# Editing a nanobody against a DUF4279 domain-containing protein

The target is a DUF4279 domain-containing protein from Cystobacterineae: MTHFLNIDLELRGTTGVRELVQALEPSMLVLRVTDTEASLEHREQPQSVEEGLHWLVQVVENLPAEARRHWDACEARTMDVGIQADSQPLATLFPVSRDAMAALLRIGAELLFTVYAPITDRPTRFDGKGA

The starting nanobody, numbered sequentially along its chain: QVQLVESGGGLVQAGGSLRLSCAASGFTLSTANAYWYRQAPGKEREWVAAIAPYEDKTRYADSVKGRFTISRDNAKNTVYLQMNSLKPEDTAVYYCNVRFHDESGDKSLYWGQGTQVTVSA

Co-folded model of the target and the binder:
Amino acid sequence: MTHFLNIDLELRGTTGVRELVQALEPSMLVLRVTDTEASLEHREQPQSVEEGLHWLVQVVENLPAEARRHWDACEARTMDVGIQADSQPLATLFPVSRDAMAALLRIGAELLFTVYAPITDRPTRFDGKGA
Amino acid sequence: QVQLVESGGGLVQAGGSLRLSCAASGFTLSTANAYWYRQAPGKEREWVAAIAPYEDKTRYADSVKGRFTISRDNAKNTVYLQMNSLKPEDTAVYYCNVRFHDESGDKSLYWGQGTQVTVSA
Repeated sequence: MTHFLNIDLELRGTTGVRELVQALEPSMLVLRVTDTEASLEHREQPQSVEEGLHWLVQVVENLPAEARRHWDACEARTMDVGIQADSQPLATLFPVSRDAMAALLRIGAELLFTVYAPITDRPTRFDGKGA
Repeated sequence: QVQLVESGGGLVQAGGSLRLSCAASGFTLSTANAYWYRQAPGKEREWVAAIAPYEDKTRYADSVKGRFTISRDNAKNTVYLQMNSLKPEDTAVYYCNVRFHDESGDKSLYWGQGTQVTVSA
């Protein structure tokens, strides 16, 4: 079944990325961090795209002023919605409201969808060791 | 090719324990985000637990907090789910899921085939 996975917060910047991640860390799971890039997910599992977007915007809007300056200085701030595609159902809806879109604009964030290929292809490979 | 193989499922009485394993091959698990999901008959697949590569930070669904523990053994390239105080409502197929960025920065995602857990009253 096609379903929502999570939202990854993807950041890219020239300075202040590690400081920003430190401020986000109490509310987030850190997936990757370098001097110029970071990937994070919210500490809790959202049940919908809408809910996840609102939670992430709230985390950013609750940042202390110094960390918010680092957020604002990023070159890219992306909410990457992960979706597992399947052959069924024929259509699946992921509503994003006006309120969520307005919230993204308040923090200068962009929306991206990563749609992973269907999992209905069963593994065709078996090595005999307990697949 | 990348494979994830879950094992350790079975039939257990309520109150019992099981330890699930997810053995990975074809990639290095230490840099991946690892997840356990479960799917009961007639229900949608639901998230159970996550372990991040950075500082091995963990998260749990409310329904399993305090009873289940996700962990990782990088030397064995394996993720575990220790399930204690099992309840009949924990009956499901349990799936391992991993997500990571490759060296080019592209995202990858893999699922295992699942292992059945049945908890009898």

All structures and binding effects here, however believable, are computed rather than measured.

## p.Tyr54Asn and p.His101Gly

The nanobody's Tyr54, in CDR2, rests on the target's Val30 and Val33. Its His101, in CDR3, hydrogen-bonds to the target's Glu10 and leans on Arg32. With both replaced, the modelled interaction gets much weaker, and the starting design remains the baseline. The binder shifts, Asn54 finds no lasting partner, and Gly101 only grazes Arg32. Shrinking both side chains probably uncovers too much surface.

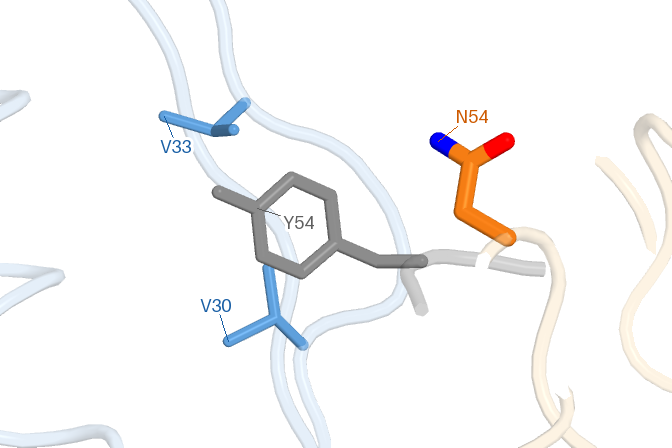
p.Tyr54Asn beside target Val30 and Val33, with the old side chain gray, the new one orange and target residues blue. Here and below, any dashes link polar atoms that lie close in one sampled model; some don't hold up in repeat predictions, and the text doesn't count them.

## p.Tyr54Phe and p.Arg59Val

This mutant removes Tyr54's hydroxyl and replaces CDR2's Arg59, which lies against target Leu29 and Arg43 and hydrogen-bonds to the latter's backbone. Predicted binding is about the same, so the baseline stays. In a shifted pose, Phe54 keeps the contact with Val30, and Val59 those with Leu29 and Arg43. Nonpolar packing seems enough in this combination.

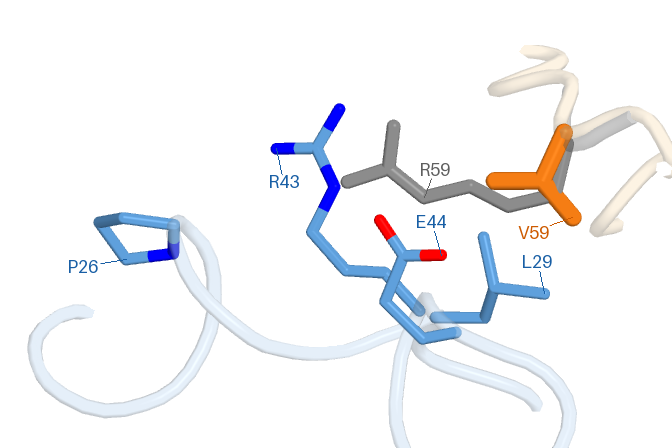
p.Arg59Val with target Pro26, Leu29, Arg43 and Glu44.

## p.Tyr35Arg and p.Lys57Leu

CDR1's Tyr35 hydrogen-bonds to target Glu41, while CDR2's Lys57 touches Leu29 and holds Glu25 by a salt bridge and a backbone hydrogen bond. The edits are predicted to impair binding and are dropped. Arg35 forms a salt bridge with Glu41 as the pose moves, but Leu57 keeps only Leu29. The new charge pair may not repay the loss of Glu25.

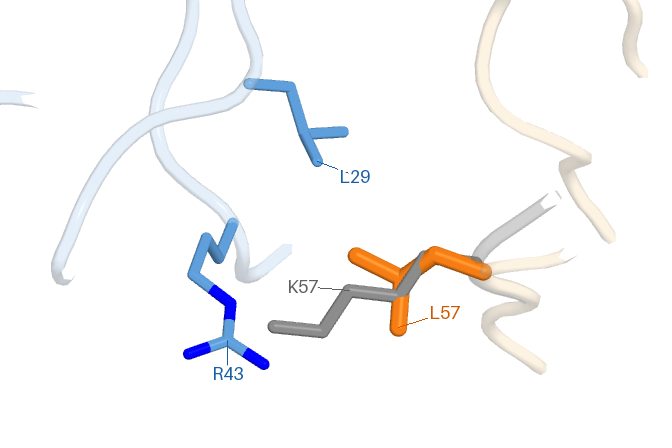
p.Lys57Leu near target Leu29 and Arg43, with the old binder laid onto the new pose.

## p.Thr31Ile, p.Tyr54Val and p.His101Trp

CDR1's Thr31 has no stable target contact, Tyr54 covers the target's Val30 and Val33, and His101 meets Glu10 and Arg32. The modelled interaction gets stronger, making this mutant the baseline. Ile31 remains uninvolved, Val54 retains Val30, and Trp101 spreads across target Leu31, Arg32 and Ser39. Its broad ring is a plausible source of the gain, though the edits are not tested separately.

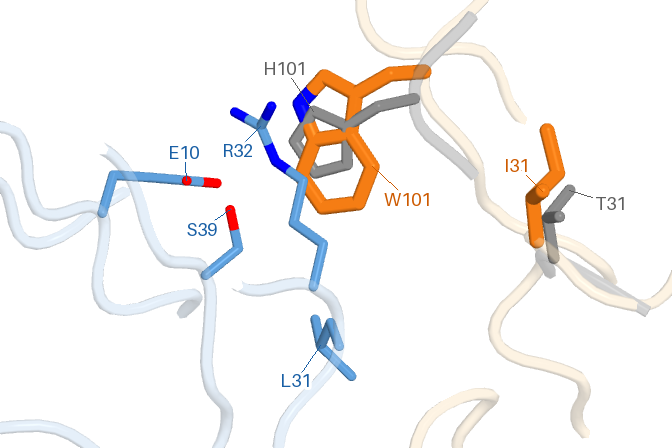
p.His101Trp and p.Thr31Ile with target Glu10, Leu31, Arg32 and Ser39.

## p.Asn33Ile, p.Glu55Tyr and p.Arg59Tyr

CDR1's Asn33 touches target Leu31, and CDR2's Glu55 sits near the like-charged Glu25. Arg59 now lines target Leu29, Arg43 and Glu44, pairs with Glu41 and hydrogen-bonds to His42's backbone. Predicted binding weakens, and the edits are discarded. The pose changes: Ile33 keeps Leu31, Tyr55 has no steady partner, and Tyr59 retains only Arg43 and Glu44. Removing a repulsion apparently cannot offset the other changes.

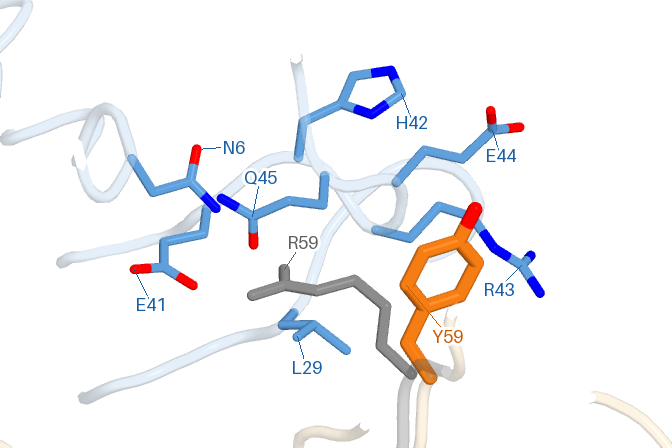
p.Arg59Tyr with target Leu29 and Glu41 through Gln45.

## p.Tyr35His and p.Arg59Asn

Both binder residues engage target Glu41, Tyr35 by a hydrogen bond and Arg59 by a salt bridge. Replacing them leaves the modelled interaction essentially unchanged, and the baseline stands. His35 hardly reaches Glu41, while Asn59 hydrogen-bonds to Arg43's backbone. Neither link to Glu41 appears indispensable.

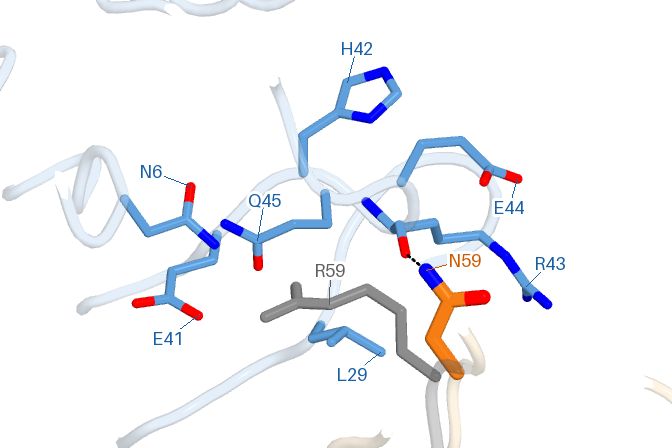
p.Arg59Asn with target Leu29 and Glu41 through Gln45.

## p.Asn33Gly and p.Leu109Tyr

Asn33 lies on target Leu31, and CDR3's Leu109 on target Tyr116. This pair is predicted to impair binding and is not kept. Gly33 loses contact, while Tyr109 adds target Leu5. The binder moves, and its Arg99, in CDR3, trades Leu5 for a salt bridge with Asp8, so the new ring may simply displace a neighbour.

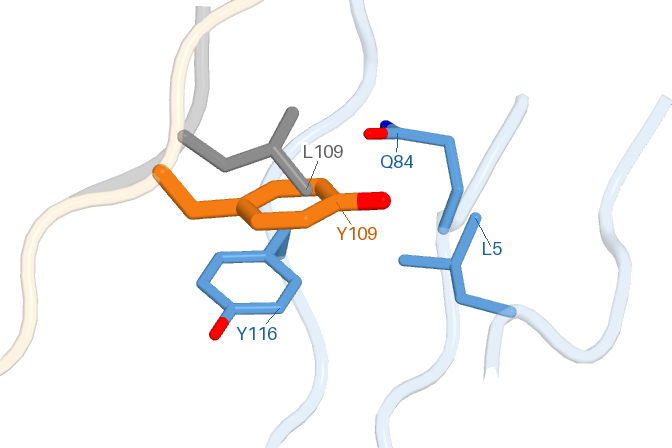
p.Leu109Tyr with target Leu5, Gln84 and Tyr116.

## p.Pro53Leu, p.Arg59Met and p.Leu109Phe

CDR2's Pro53 touches target Leu31, Arg59 spans Leu29 and Glu41 through Glu44, and Leu109 meets Tyr116. The modelled interaction gets weaker, leaving the baseline in place. Leu53 scarcely contacts Leu31, and Met59 preserves arginine's packing without its polar bonds. Phe109 reaches target Leu5 as the pose shifts and binder Arg99 leaves it, again suggesting crowding.

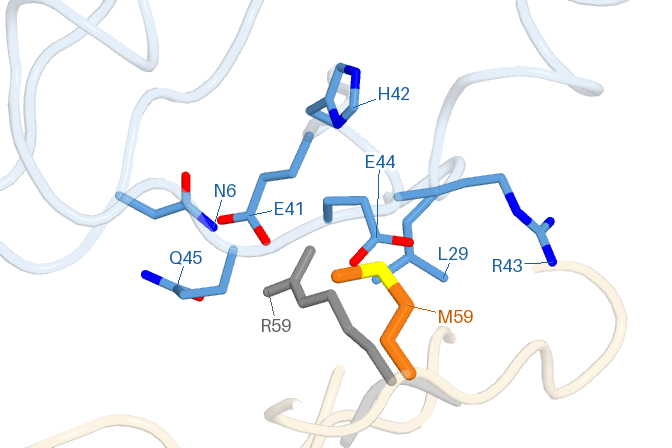
p.Arg59Met with target Leu29 and Glu41 through Gln45.

## p.Glu55Asp, p.Ser108Tyr and p.Leu109Phe

Glu55 neighbours target Glu25. In CDR3, Ser108 brushes target Tyr116 and Leu109 sits against it. Predicted binding falls sharply, and nothing carries forward. Asp55 still faces Glu25's negative charge, Tyr108 finds target Lys129, and Phe109 again takes Leu5 as binder Arg99 loses it. Adjacent rings may be too bulky for the original pose, which shifts.

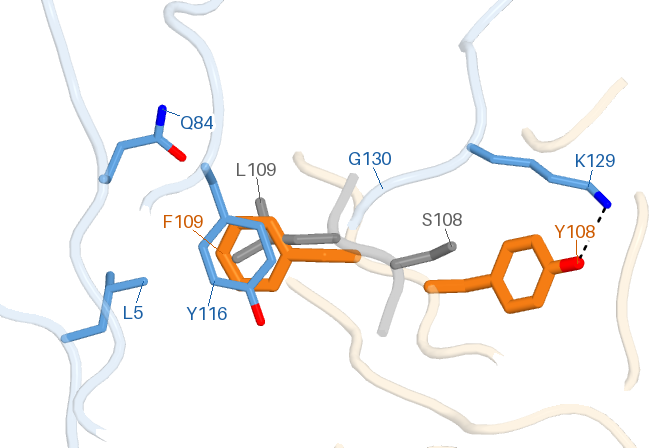
p.Leu109Phe and p.Ser108Tyr with target Leu5, Gln84, Tyr116, Lys129 and Gly130.

## p.Asn33Arg, p.Ala52Leu and p.Leu109Lys

Asn33, CDR2's Ala52 and Leu109 touch the target's Leu31, Leu29 and Tyr116, respectively. The modelled interaction becomes far weaker, so the baseline holds. Yet Arg33 adds salt bridges to Asp8 and Glu41, Leu52 adds Leu31 and Glu41, and Lys109 hydrogen-bonds to Gln84. These contacts do not explain the loss, though burying charges and bulk can be costly.

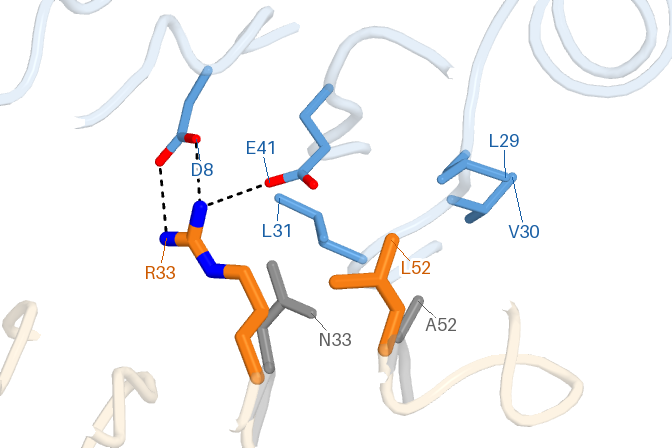
p.Ala52Leu and p.Asn33Arg with target Asp8, Leu29, Val30, Leu31 and Glu41.

## p.Lys57Arg and p.Ser108Asp

Lys57 pairs with target Glu25, and Ser108 is only just within reach of Tyr116. Predicted binding hardly moves, and neither edit is adopted. Arg57 maintains the salt bridge and Asp108 makes no lasting contact, as fits a conservative swap alongside a peripheral one.

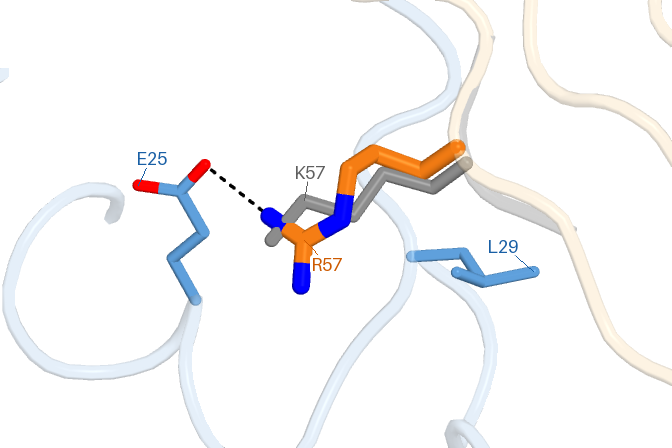
p.Lys57Arg with target Glu25 and Leu29.

## p.Tyr35Phe and p.Leu109Val

Here the binder loses the Tyr35 hydroxyl that bonds to target Glu41, and Leu109, on Tyr116, is shortened. The modelled interaction weakens, so both edits are set aside. Phe35 barely meets Glu41, while Val109 touches Leu5 and Tyr116. Histidine was tolerated at 35 without that bond, so the trouble may be a wholly nonpolar ring near an acid, or valine's branched shape.

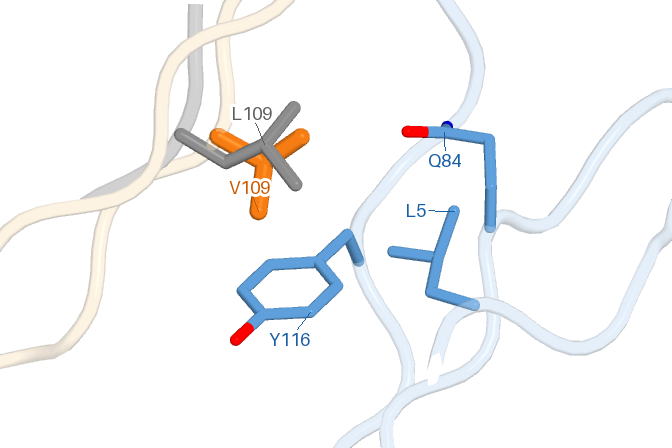
p.Leu109Val with target Leu5, Gln84 and Tyr116.

## p.Ala52Thr and p.Leu109Ala

Ala52 rests on target Leu29, and Leu109 on Tyr116. Together, the edits are predicted to improve binding and enter the baseline. Both positions keep their partners. Nearby, binder Lys57 gains Leu29, Arg99 gains Tyr116 and CDR3's Lys107 gains Thr114, while Glu55 leaves Glu25. The benefit may come from neighbours settling more snugly.

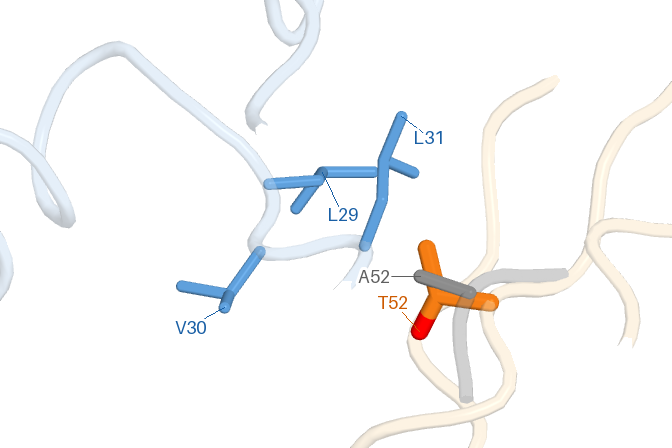
p.Ala52Thr with target Leu29, Val30 and Leu31.

## p.Asn33Ile, p.Tyr35Arg and p.Trp101Asp

Asn33 contacts target Leu31, Tyr35 bonds to Glu41, and Trp101 covers Leu31, Arg32 and Ser39. This mutant's modelled interaction is much weaker, and the baseline is retained. In an altered pose, Ile33 keeps Leu31, Arg35 pairs with Glu41 and Asp101 with Arg32. However, Asp101 gives up the ring's packing and approaches the acidic Glu10, both likely penalties.

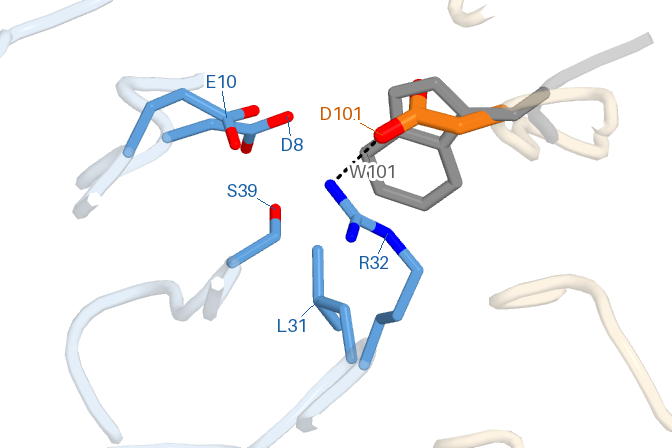
p.Trp101Asp with target Asp8, Glu10, Leu31, Arg32 and Ser39.

## p.Pro53Ala, p.Asp56Gly and p.Ala109Leu

Pro53 touches target Leu31, CDR2's Asp56 has no steady partner, and Ala109 contacts Tyr116. The modelled interaction gets stronger, and all three edits join the baseline. Ala53 and Gly56 stay off the target, and the restored Leu109 sits on Tyr116. Binder Asn33 gains a hydrogen bond to Leu31's backbone, and Tyr35 packs against Glu41. A more flexible CDR2 might allow this closer fit.

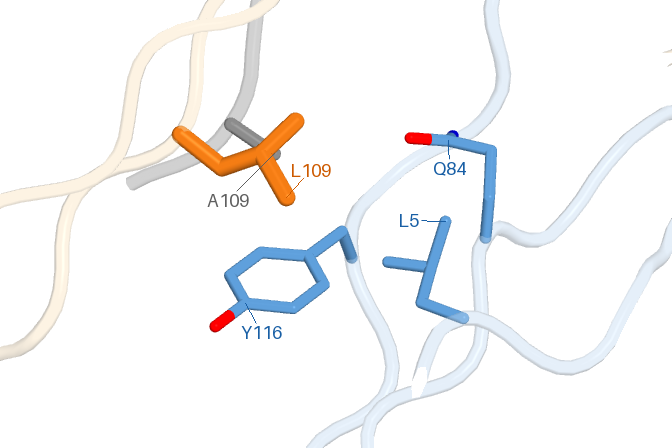
p.Ala109Leu with target Leu5, Gln84 and Tyr116.

## p.Asn33Phe, p.Lys57Ile and p.Trp101Glu

Asn33 now both touches and hydrogen-bonds to target Leu31, Lys57 lies on Leu29, and Trp101 spans Leu31, Arg32 and Ser39. The edits are predicted to impair binding severely and are dropped. The binder shifts, Phe33 packs without the hydrogen bond, and Ile57 keeps Leu29. Glu101 bonds to Arg32 and Ser39 but lands near Asp8 and Glu10, probably meeting repulsion as aspartate did.

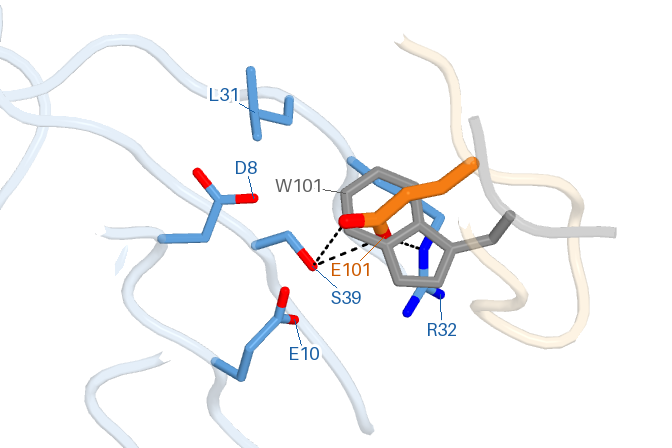
p.Trp101Glu with target Asp8, Glu10, Leu31, Arg32 and Ser39.

## p.Val54Met, p.Arg59Glu and p.Trp101Gln

Val54 touches target Val30 and Arg32. Arg59 packs against Leu29 and Arg43 and bonds to Glu41 and Gln45, while Trp101 covers Leu31, Arg32 and Ser39. Predicted binding gets weaker, and the baseline is unchanged. With the pose moved, Met54 trades Val30 for Val33, Glu59 pairs with Arg43, and Gln101 hydrogen-bonds to Arg32 and Ser39 but loses Leu31. Polar bonds seem a poor substitute for tryptophan's surface.

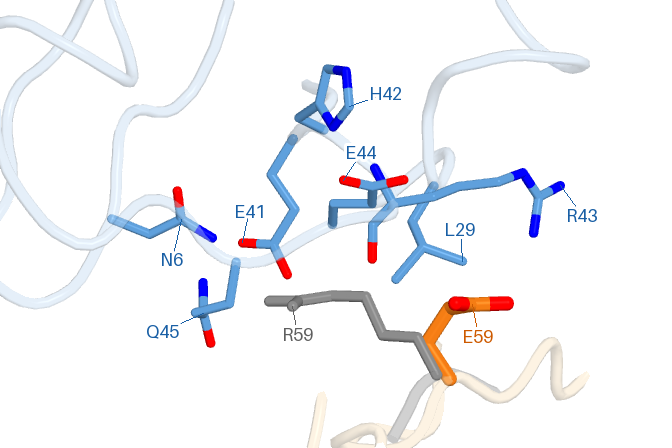
p.Arg59Glu with target Leu29 and Glu41 through Gln45.

## What this target wants from a binder

The best design carries p.Thr31Ile, p.Ala52Thr, p.Pro53Ala, p.Tyr54Val, p.Asp56Gly and p.His101Trp. It is predicted to bind far more strongly than the start, with a confidently modelled interface.

Its sequence: QVQLVESGGGLVQAGGSLRLSCAASGFTLSIANAYWYRQAPGKEREWVAAITAVEGKTRYADSVKGRFTISRDNAKNTVYLQMNSLKPEDTAVYYCNVRFWDESGDKSLYWGQGTQVTVSA

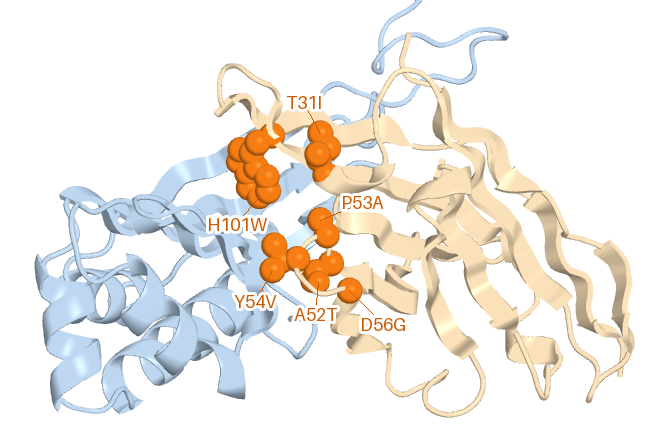
The final complex, with the target pale blue, the binder pale orange and side chains that differ from the start as orange spheres.

The predictions favor covering the target's strand from Leu29 to Arg32: a broad aromatic at binder position 101, compact side chains at 52 and 54, and Asn33 bonded to Leu31's backbone. Binder Tyr35 and Arg59 meet target Glu41, though both tolerate some substitutions. Position 109 suits leucine or alanine against Tyr116.

The design also retains binder Lys107, paired with the target's Asp8, Glu10 and Asp80, and framework Trp47 and Trp111, against target Gln45 and Gln84/Ile119. None of these is edited, so their importance is inferred from contacts alone.

Because edits come in groups, individual blame is uncertain. Still, the predictions argue against acids at 101, rings at 109, arginine at 35, replacing Asn33, and trading good packing for extra salt bridges.